Scientist: The target is a MarR-family DNA-binding transcriptional regulator from Streptomyces: MSQPRIISPDQVNGWFALLFTHATVTGRIDAVLMDQHKISFSTVEILCWLLEAEPQSVRGLSGKLVSVSPTRASRLVQGLIDAGHLQRGADQGDGRVSLISFTKSGRDFAETVRRTFEDSVKKYFVDPLNDDDIAALTRIWAKLENAEGPS

The starting design is a 90-residue minibinder: PSFVDYAREVLEDIAELLEADLEGDEEREQRVSAEGIAKLRRAFTGYLNDEFDPIPQDKAVKLVILAFSLLFDPDPEELKEAEKILKEVE

Modelled complex:
């Protein structure tokens, strides 16, 4: 069958509601993080990925970030180093790759920030939705990720 | 204000994000991005509700998608592309 040619106003609105609802929820979480810890949502992403797999290069981290360019990721990492949360390790391999790891106090800071993040996700995403809403969202995301699927 | 007026304000916000990013000013980035997103949402909602003079849907959608992306990750070359699209509908 031929490709879709016209997108109705309702269909366009549905697409942009996805974008703007995402921005609204992440903006609320971002405001809490800035108020409590003076860090952005993007900085929290870096900390959470490092908590999952330490140490990592800046390039490796930036590849995992949703909306942060490699240049911006590098700047955010340097800010965390300057604040005493992260450190550059001596790379024993070729000496060309600088690996990032937590300082002793930096890991404790990251764990505290992660708790604030998780509490905020619960407040602004989980709590407003019931089980039927979550099931519907899961089904919708699966459909979109498998858009090439046949009937 | 028109759809173009709102869109122009958003592109000005993106230019400010580029400056804030270079300076490492995360608080300003957060504030300006949030304000720009709110403006962009208002502009597109008004467009979809026929509150503004009509512009081609393909241009409006393309501009909103590009501006939205730039509000999260500003880039000078993509900003120039967004400005070009805006000029096409002025």
């Amino acid at each position: 069958m031929s490709q879709p040619r016209i997108i109705s106003p309702d269909q366009v609105n549905g697409w942009f509601a996805l974008l703007f609802t995402h921005a609204t929820v992440t903006g609320r979480i971002d405001a809490v993080l800035m108020d409590q810890h003076k860090i952005s949502f993007s900085t929290v992403e870096i900390l959470c990925w490092l908590l999952e797999a330490e140490p990592q290069s800046v390039r490796g981290l930036s590849g995992k970030l949703v909306s942060v360019s490699p240049t911006r990721a590098s700047r955010l990492v340097q800010g965390l180093i300057d604040a005493g949360h992260l450190q550059r390790g001596a790379d024993q391999g070729d000496g060309r790759v600088s690996l990032i790891s937590f300082t002793k106090s930096g890991r404790d800071f990251a764990e505290t920030v992660r708790r604030t993040f998780e509490d905020s996700v619960k407040k602004y995403f989980v709590d407003p939705l019931n089980d039927d809403d979550i099931a519907a969202l899961t089904r919708i995301w699966a459909k979109l990720e498998n858009a090439e699927g046949p009937s | 204000p028109s759809f173009v007026d709102y869109a122009r304000e958003v592109l000005e916000d993106i230019a400010e994000l580029l400056e804030a990013d270079l300076e490492g000013d995360e608080e300003r980035e957060q504030r300006v991005s949030a304000e720009g997103i709110a403006k962009l949402r208002r502009a597109f909602t008004g467009y979809l509700n026929d509150e503004f003079d009509p512009i081609p849907q393909d241009k409006a959608v393309k501009l909103v998608i590009l501006a939205f992306s730039l509000l999260f990750d500003p880039d000078p070359e993509e900003l120039k592309e967004a400005e070009k699209i805006l000029k096409e509908v002025e």

Where do they meet?

Colleague: Binder helices 2 and 3 cover a hydrophobic stretch of target helix bearing Val12, Phe16, Leu19, Phe20 and Ala23. At a more polar patch, binder Asp21 forms salt bridges with target Arg72 and Arg75. All structures and binding effects here are computed, and none has been tested experimentally.

Scientist: With the starting design as the reference, what's the verdict on the binder mutations Glu29→Phe/Phe68→Tyr?

Colleague: Favourable: predicted binding improves, and this becomes the reference. In helix 2, position 29 trades its salt bridge with target Arg72 for packing against that arginine. In helix 3, Tyr68 keeps the ring's contacts with target Leu19, Phe20 and Ala23, adding hydrogen bonds to His22 and the Leu19 backbone. Elsewhere, binder Leu22 meets target Arg75, binder Asp73 hydrogen-bonds to target Ser69, and binder Glu26 exchanges a hydrogen bond to target Thr43 for a salt bridge with Arg72. Neither mutation can be credited alone.

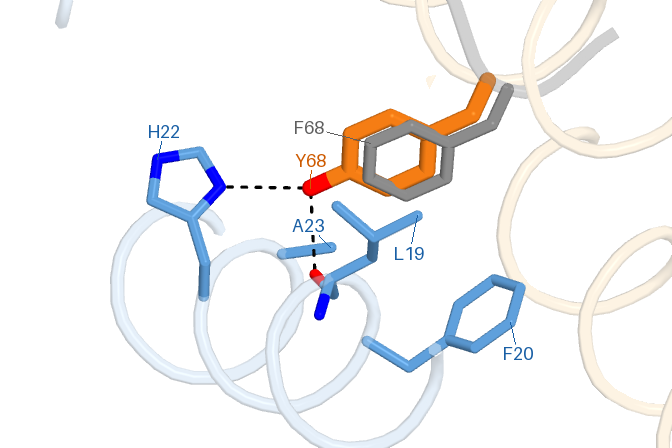
Phe68→Tyr, with the old side chain gray, the new one orange, and target Leu19, Phe20, His22 and Ala23 blue. In every panel, a dashed line is a polar contact in that particular model; the description keeps to bonds found in a majority of the models.

Scientist: Which better describes the Tyr47→Phe variant: a stronger binder than the reference, or a weaker one?

Colleague: Neither; it is predicted to bind equivalently. Tyr47, in helix 2, only grazes target Arg5, and phenylalanine makes no lasting contact, so the hydroxyl seems dispensable. A tie leaves the reference unchanged.

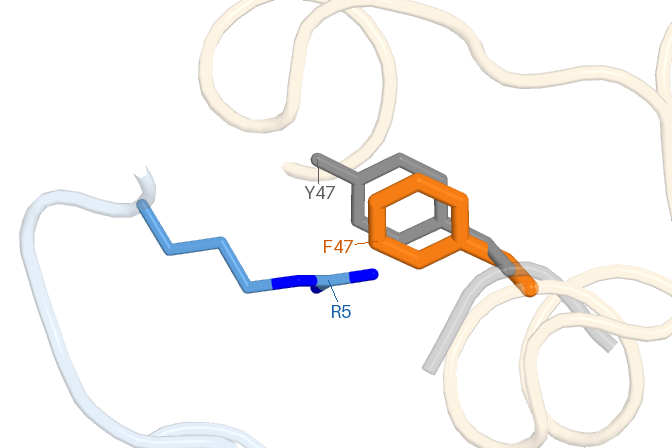
Tyr47→Phe, shown with target Arg5.

Scientist: Does binding survive Tyr47→Phe/Phe72→Tyr intact?

Colleague: Yes, intact, according to the prediction. Phe47 again stays off the target. In helix 3, Phe72 rests against target His22 and Ala23, while tyrosine keeps only His22 and gains no hydrogen bond. Neither mutation is carried forward.

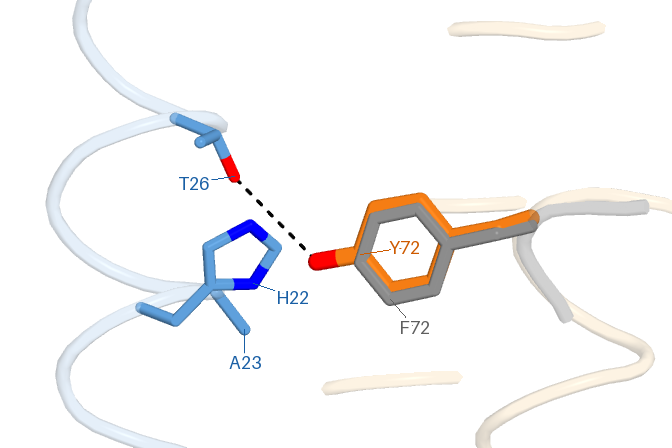
Phe72→Tyr, shown with target His22, Ala23 and Thr26.

Scientist: Choose one label for Phe44→Ala: beneficial, detrimental, or neutral.

Colleague: Beneficial, with a large predicted gain. Phe44, in helix 2, contacts target Val12 and Phe16; alanine sits against Phe16 and Phe20. Binder Leu48 now reaches target Phe16, binder Val64 reaches target Phe20, and binder Gln30 hydrogen-bonds to target Asp30, though binder Ile65 loses Phe16. A small side chain probably lets the helices settle around the target's bulky rings. This variant becomes the reference.

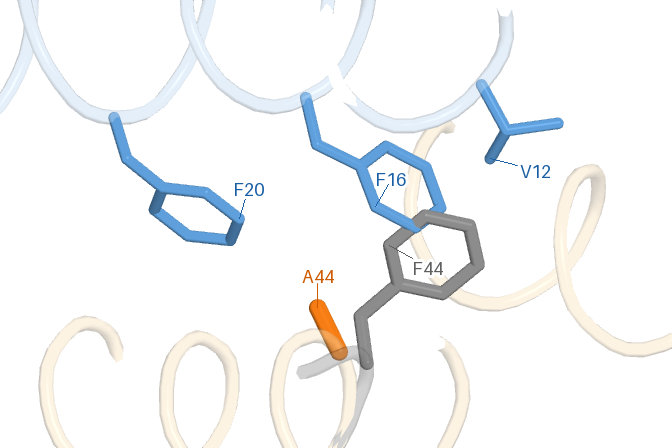
Phe44→Ala, shown with target Val12, Phe16 and Phe20.

Scientist: Does Gln30→Leu reduce the binder's affinity for the target?

Colleague: No, predicted affinity stays as it is, and so does the reference. This helix 2 position loses its hydrogen bond to target Asp30, but still lies against Asp30 and Met34 and adds Ser40. The extra packing may offset the lost bond.

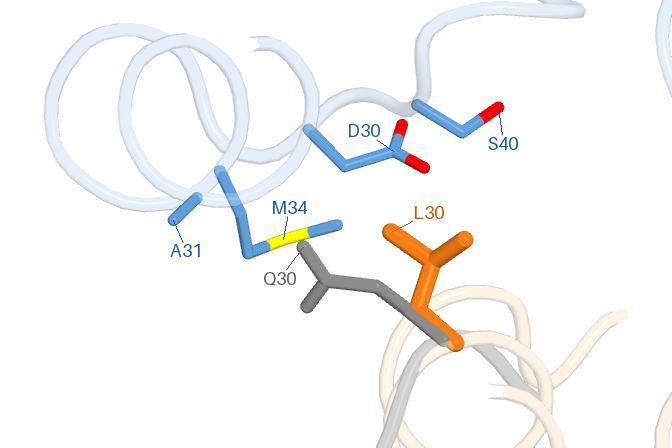
Gln30→Leu, shown with target Asp30, Ala31, Met34 and Ser40.

Scientist: How does Leu22→Gln/Leu48→Val look for binding?

Colleague: Unremarkable, with modelled binding unchanged. In helix 1, position 22 switches from packing against target Arg75 to hydrogen-bonding with it. In helix 2, the shorter Val48 retains target Asn13 and Phe16 but loses Val12. This step could hide opposing effects, and neither mutation is kept.

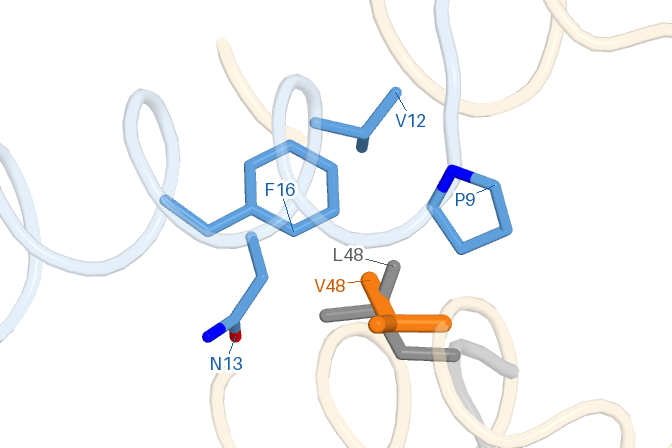
Leu48→Val, shown with target Pro9, Val12, Asn13 and Phe16.

Scientist: What's the verdict on Val61→Leu?

Colleague: Neutral. Predicted binding is unchanged. Val61, in helix 3, nestles against target Val12, Trp15 and Phe16; leucine keeps Val12 and Phe16 but loses Trp15. The extra carbon brings no evident benefit, so valine stays.

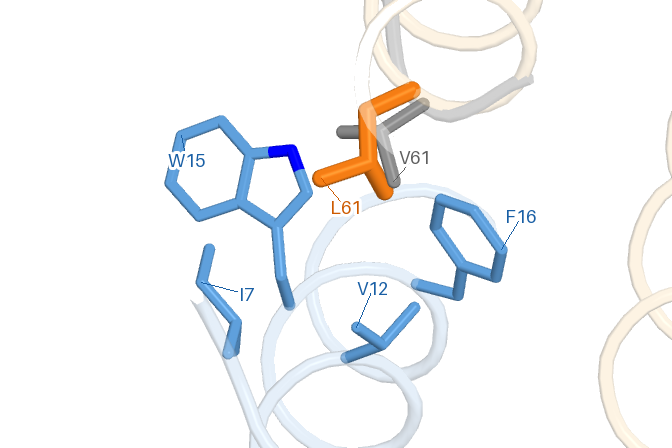
Val61→Leu, shown with target Ile7, Val12, Trp15 and Phe16.

Scientist: Is the Leu22→Met variant a stronger binder than the reference, or a weaker one?

Colleague: Neither; the two are expected to bind alike. Methionine leans on target Arg75 as leucine does, and either can plausibly cover the arginine's hydrocarbon stem. Leucine remains.

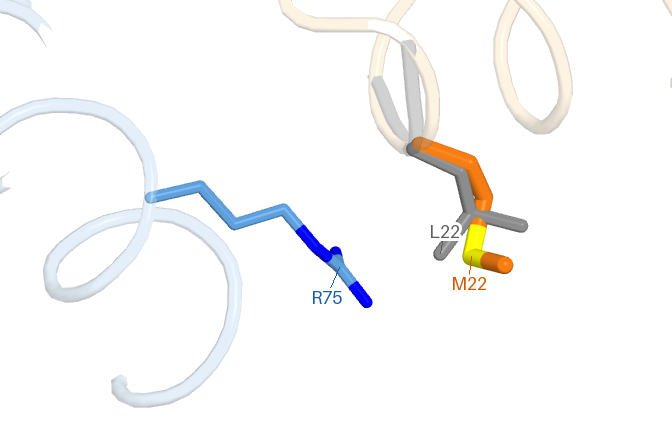
Leu22→Met, shown with target Arg75.

Scientist: Does binding survive Leu22→Glu intact?

Colleague: Yes, computed binding holds, without improving on the reference. An acid might seem a natural partner for target Arg75, but glutamate only brushes it, giving up leucine's packing and forming no salt bridge. Nearby opposite charges need not pair.

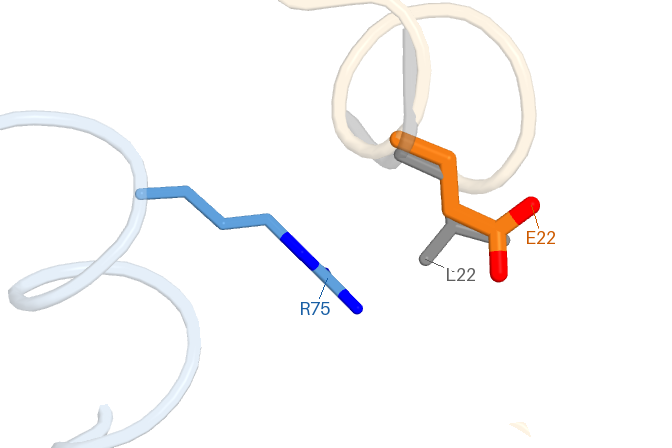
Leu22→Glu, shown with target Arg75.

Scientist: Would you label Val61→Met beneficial, detrimental, or neutral?

Colleague: Neutral in the predictions, so it isn't retained. Methionine keeps target Val12 and reaches Ile7 in a loop, but gives up valine's contacts with Trp15 and Phe16. That looks like an even hydrophobic exchange.

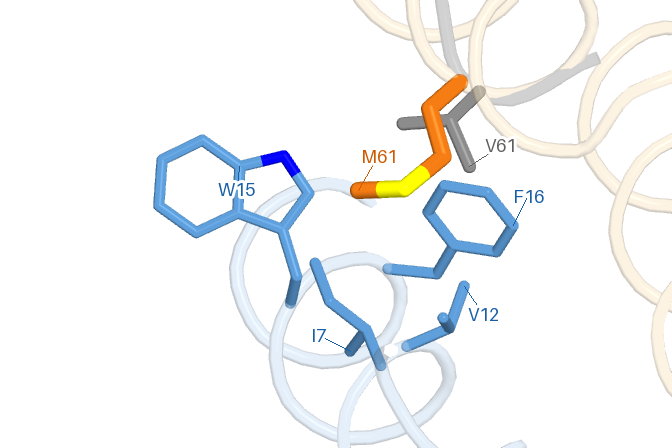
Val61→Met, shown with target Ile7, Val12, Trp15 and Phe16.

Scientist: Does Arg41→Leu reduce affinity?

Colleague: Yes, predicted affinity falls sharply. Arg41, in helix 2, lies against target Phe20 and hydrogen-bonds to Thr24. Leucine preserves the Phe20 contact, but its side chain cannot make that bond. Packing also disappears between binder Gln30 and target Met34, binder Gln57 and target Ile7, and binder Val61 and target Trp15, although Gln57 gains a hydrogen bond to the target's Ile6 backbone. Arginine's polar tip may help position the wider interface, and the reference keeps it.

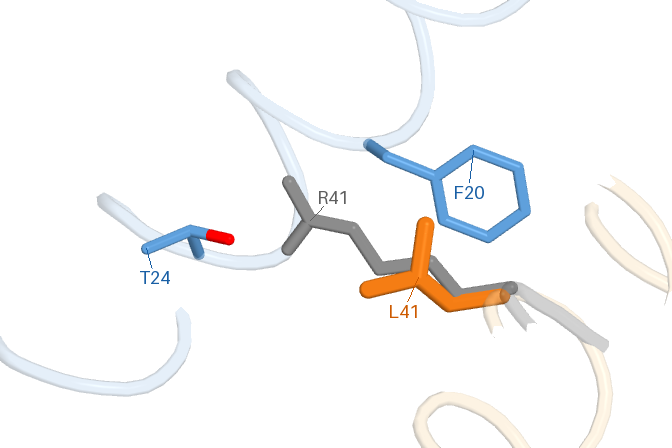
Arg41→Leu, shown with target Phe20 and Thr24.

Scientist: How does Leu48→Gly look for binding?

Colleague: Level with the reference in the predictions, so leucine stays. Its packing against target Val12, Asn13 and Phe16 gives way to a hydrogen bond from glycine's backbone to Asn13. Binder Gln30, Val61 and Val64 lose interactions too. The contacts don't explain why this costs so little.

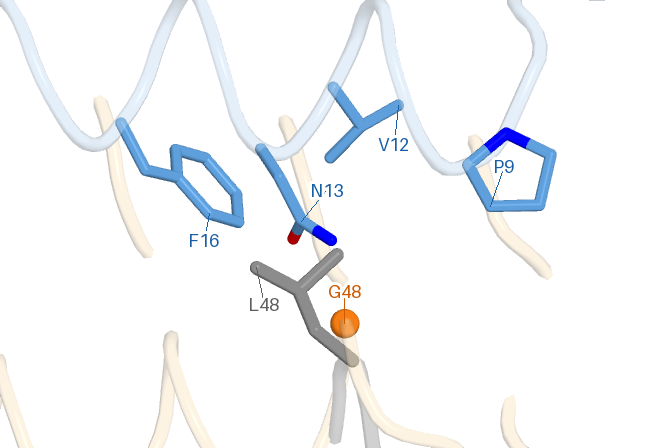
Leu48→Gly, shown with target Pro9, Val12, Asn13 and Phe16.

Scientist: What's the verdict on Asp73→Asn?

Colleague: Neutral, with no change in expected binding or in the reference. Asp73, in a binder loop, touches target Val68 and Ser69 and hydrogen-bonds to Ser69's backbone and side chain. Asparagine keeps the Ser69 packing and backbone bond, which suggests the charge is not essential.

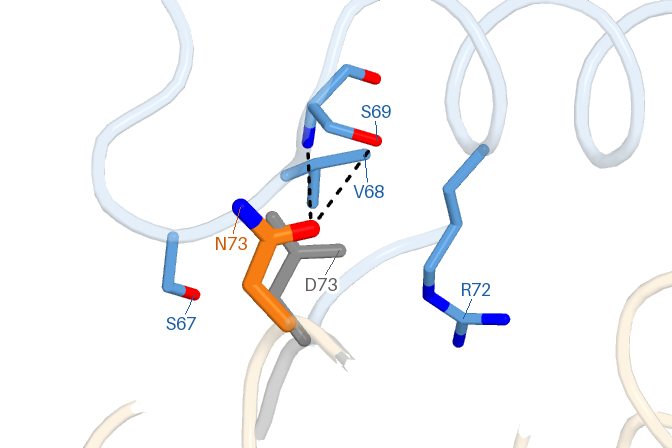
Asp73→Asn, shown with target Ser67, Val68, Ser69 and Arg72.

Scientist: Does Leu22→Tyr make a stronger binder or a weaker one?

Colleague: Neither; modelled binding is equivalent, and leucine stays. Tyrosine merely skims target Arg75, where leucine sits against it. Given how many side chains it tolerates, position 22 probably contributes little.

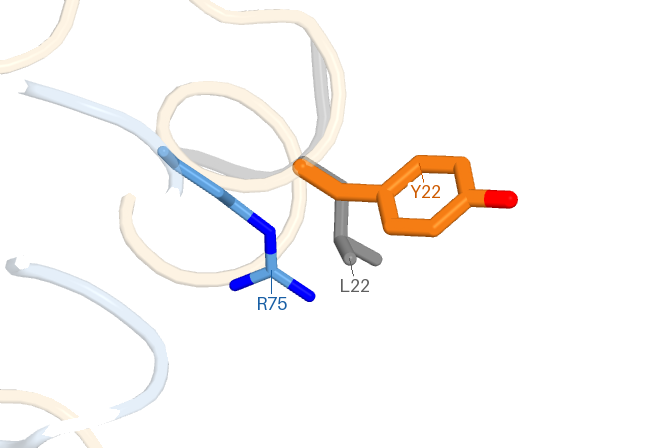
Leu22→Tyr, shown with target Arg75.

Scientist: Does binding survive Gln30→Ser intact?

Colleague: Yes, and it is predicted to improve, making this the reference. Serine keeps the hydrogen bond to target Asp30 while shedding glutamine's packing against Asp30 and Met34. Binder Glu26 gains packing with target Ser40, and binder Gln57 loses its packing with target Ile7. Since leucine here only ties, the advantage may lie in making the bond with a shorter, less flexible side chain.

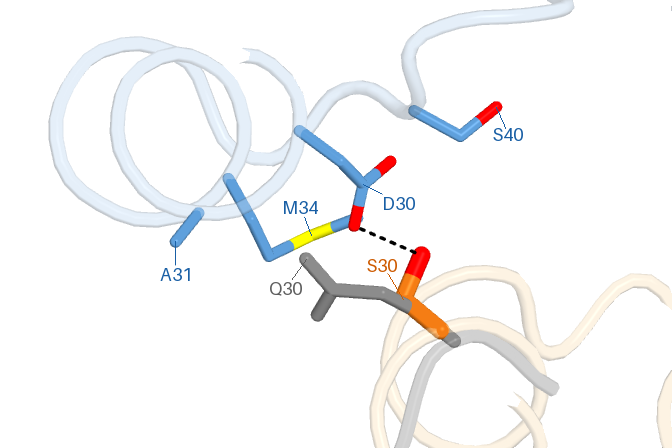
Gln30→Ser, shown with target Asp30, Ala31, Met34 and Ser40.

Scientist: Choose one label for the binder's Ser69→Phe: beneficial, detrimental, or neutral.

Colleague: Neutral for predicted binding, so serine is kept. This helix 3 serine has no persistent target contact, and even phenylalanine scarcely reaches target Leu19. The position seems too peripheral for bulk to help.

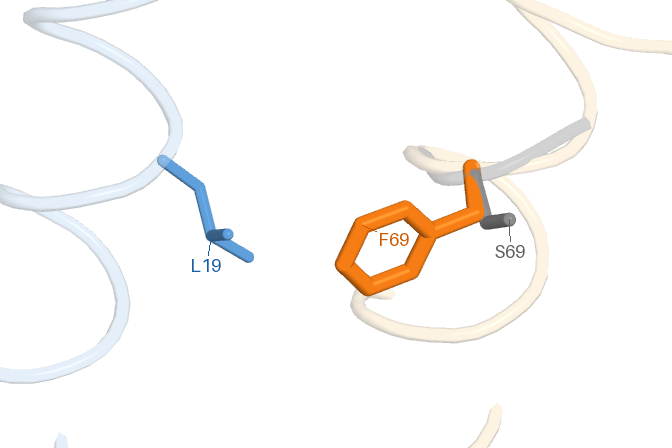
Binder Ser69→Phe, shown with target Leu19.

Scientist: Which design comes out best overall?

Colleague: The one carrying Glu29→Phe/Gln30→Ser/Phe44→Ala/Phe68→Tyr. It is predicted to bind far better than the start, with a confidently modelled interface: PSFVDYAREVLEDIAELLEADLEGDEERFSRVSAEGIAKLRRAATGYLNDEFDPIPQDKAVKLVILAYSLLFDPDPEELKEAEKILKEVE

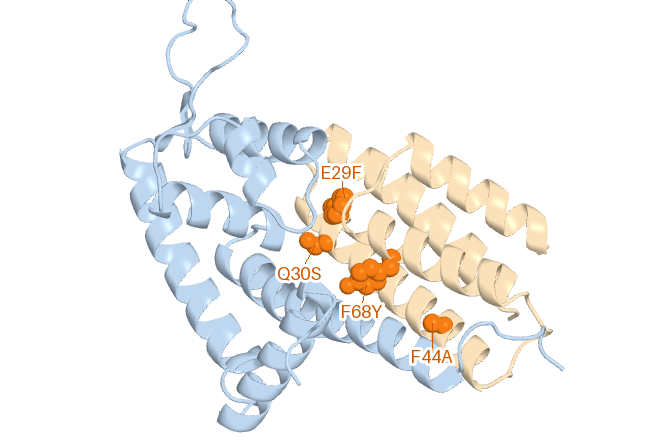
The whole final complex, with the target pale blue, the binder pale orange, and side chains that differ from the start as orange spheres.

Scientist: So what does this target want from a binder?

Colleague: The predictions favour a hydrophobic face that leaves room for target Phe16 and Phe20: a small residue at binder position 44, supported by Ile37, Leu40, Val61 and Val64. They also favour well-placed polar groups, with binder Arg41 reaching target Thr24 and a short hydrogen-bond donor at position 30 meeting target Asp30. Binder Tyr68, bonding to target His22 and the Leu19 backbone, and binder Phe29, against target Arg72, are favoured as a pair. The binder's acidic Asp21 and Glu26 engage the target's arginine patch, though no step tests them.

Avoid a bulky ring at binder position 44 or a purely hydrophobic replacement for Arg41. Expect little from the substitutions tried at binder positions 22, 47, 48, 61, 69, 72 and 73, which leave predicted binding about the same.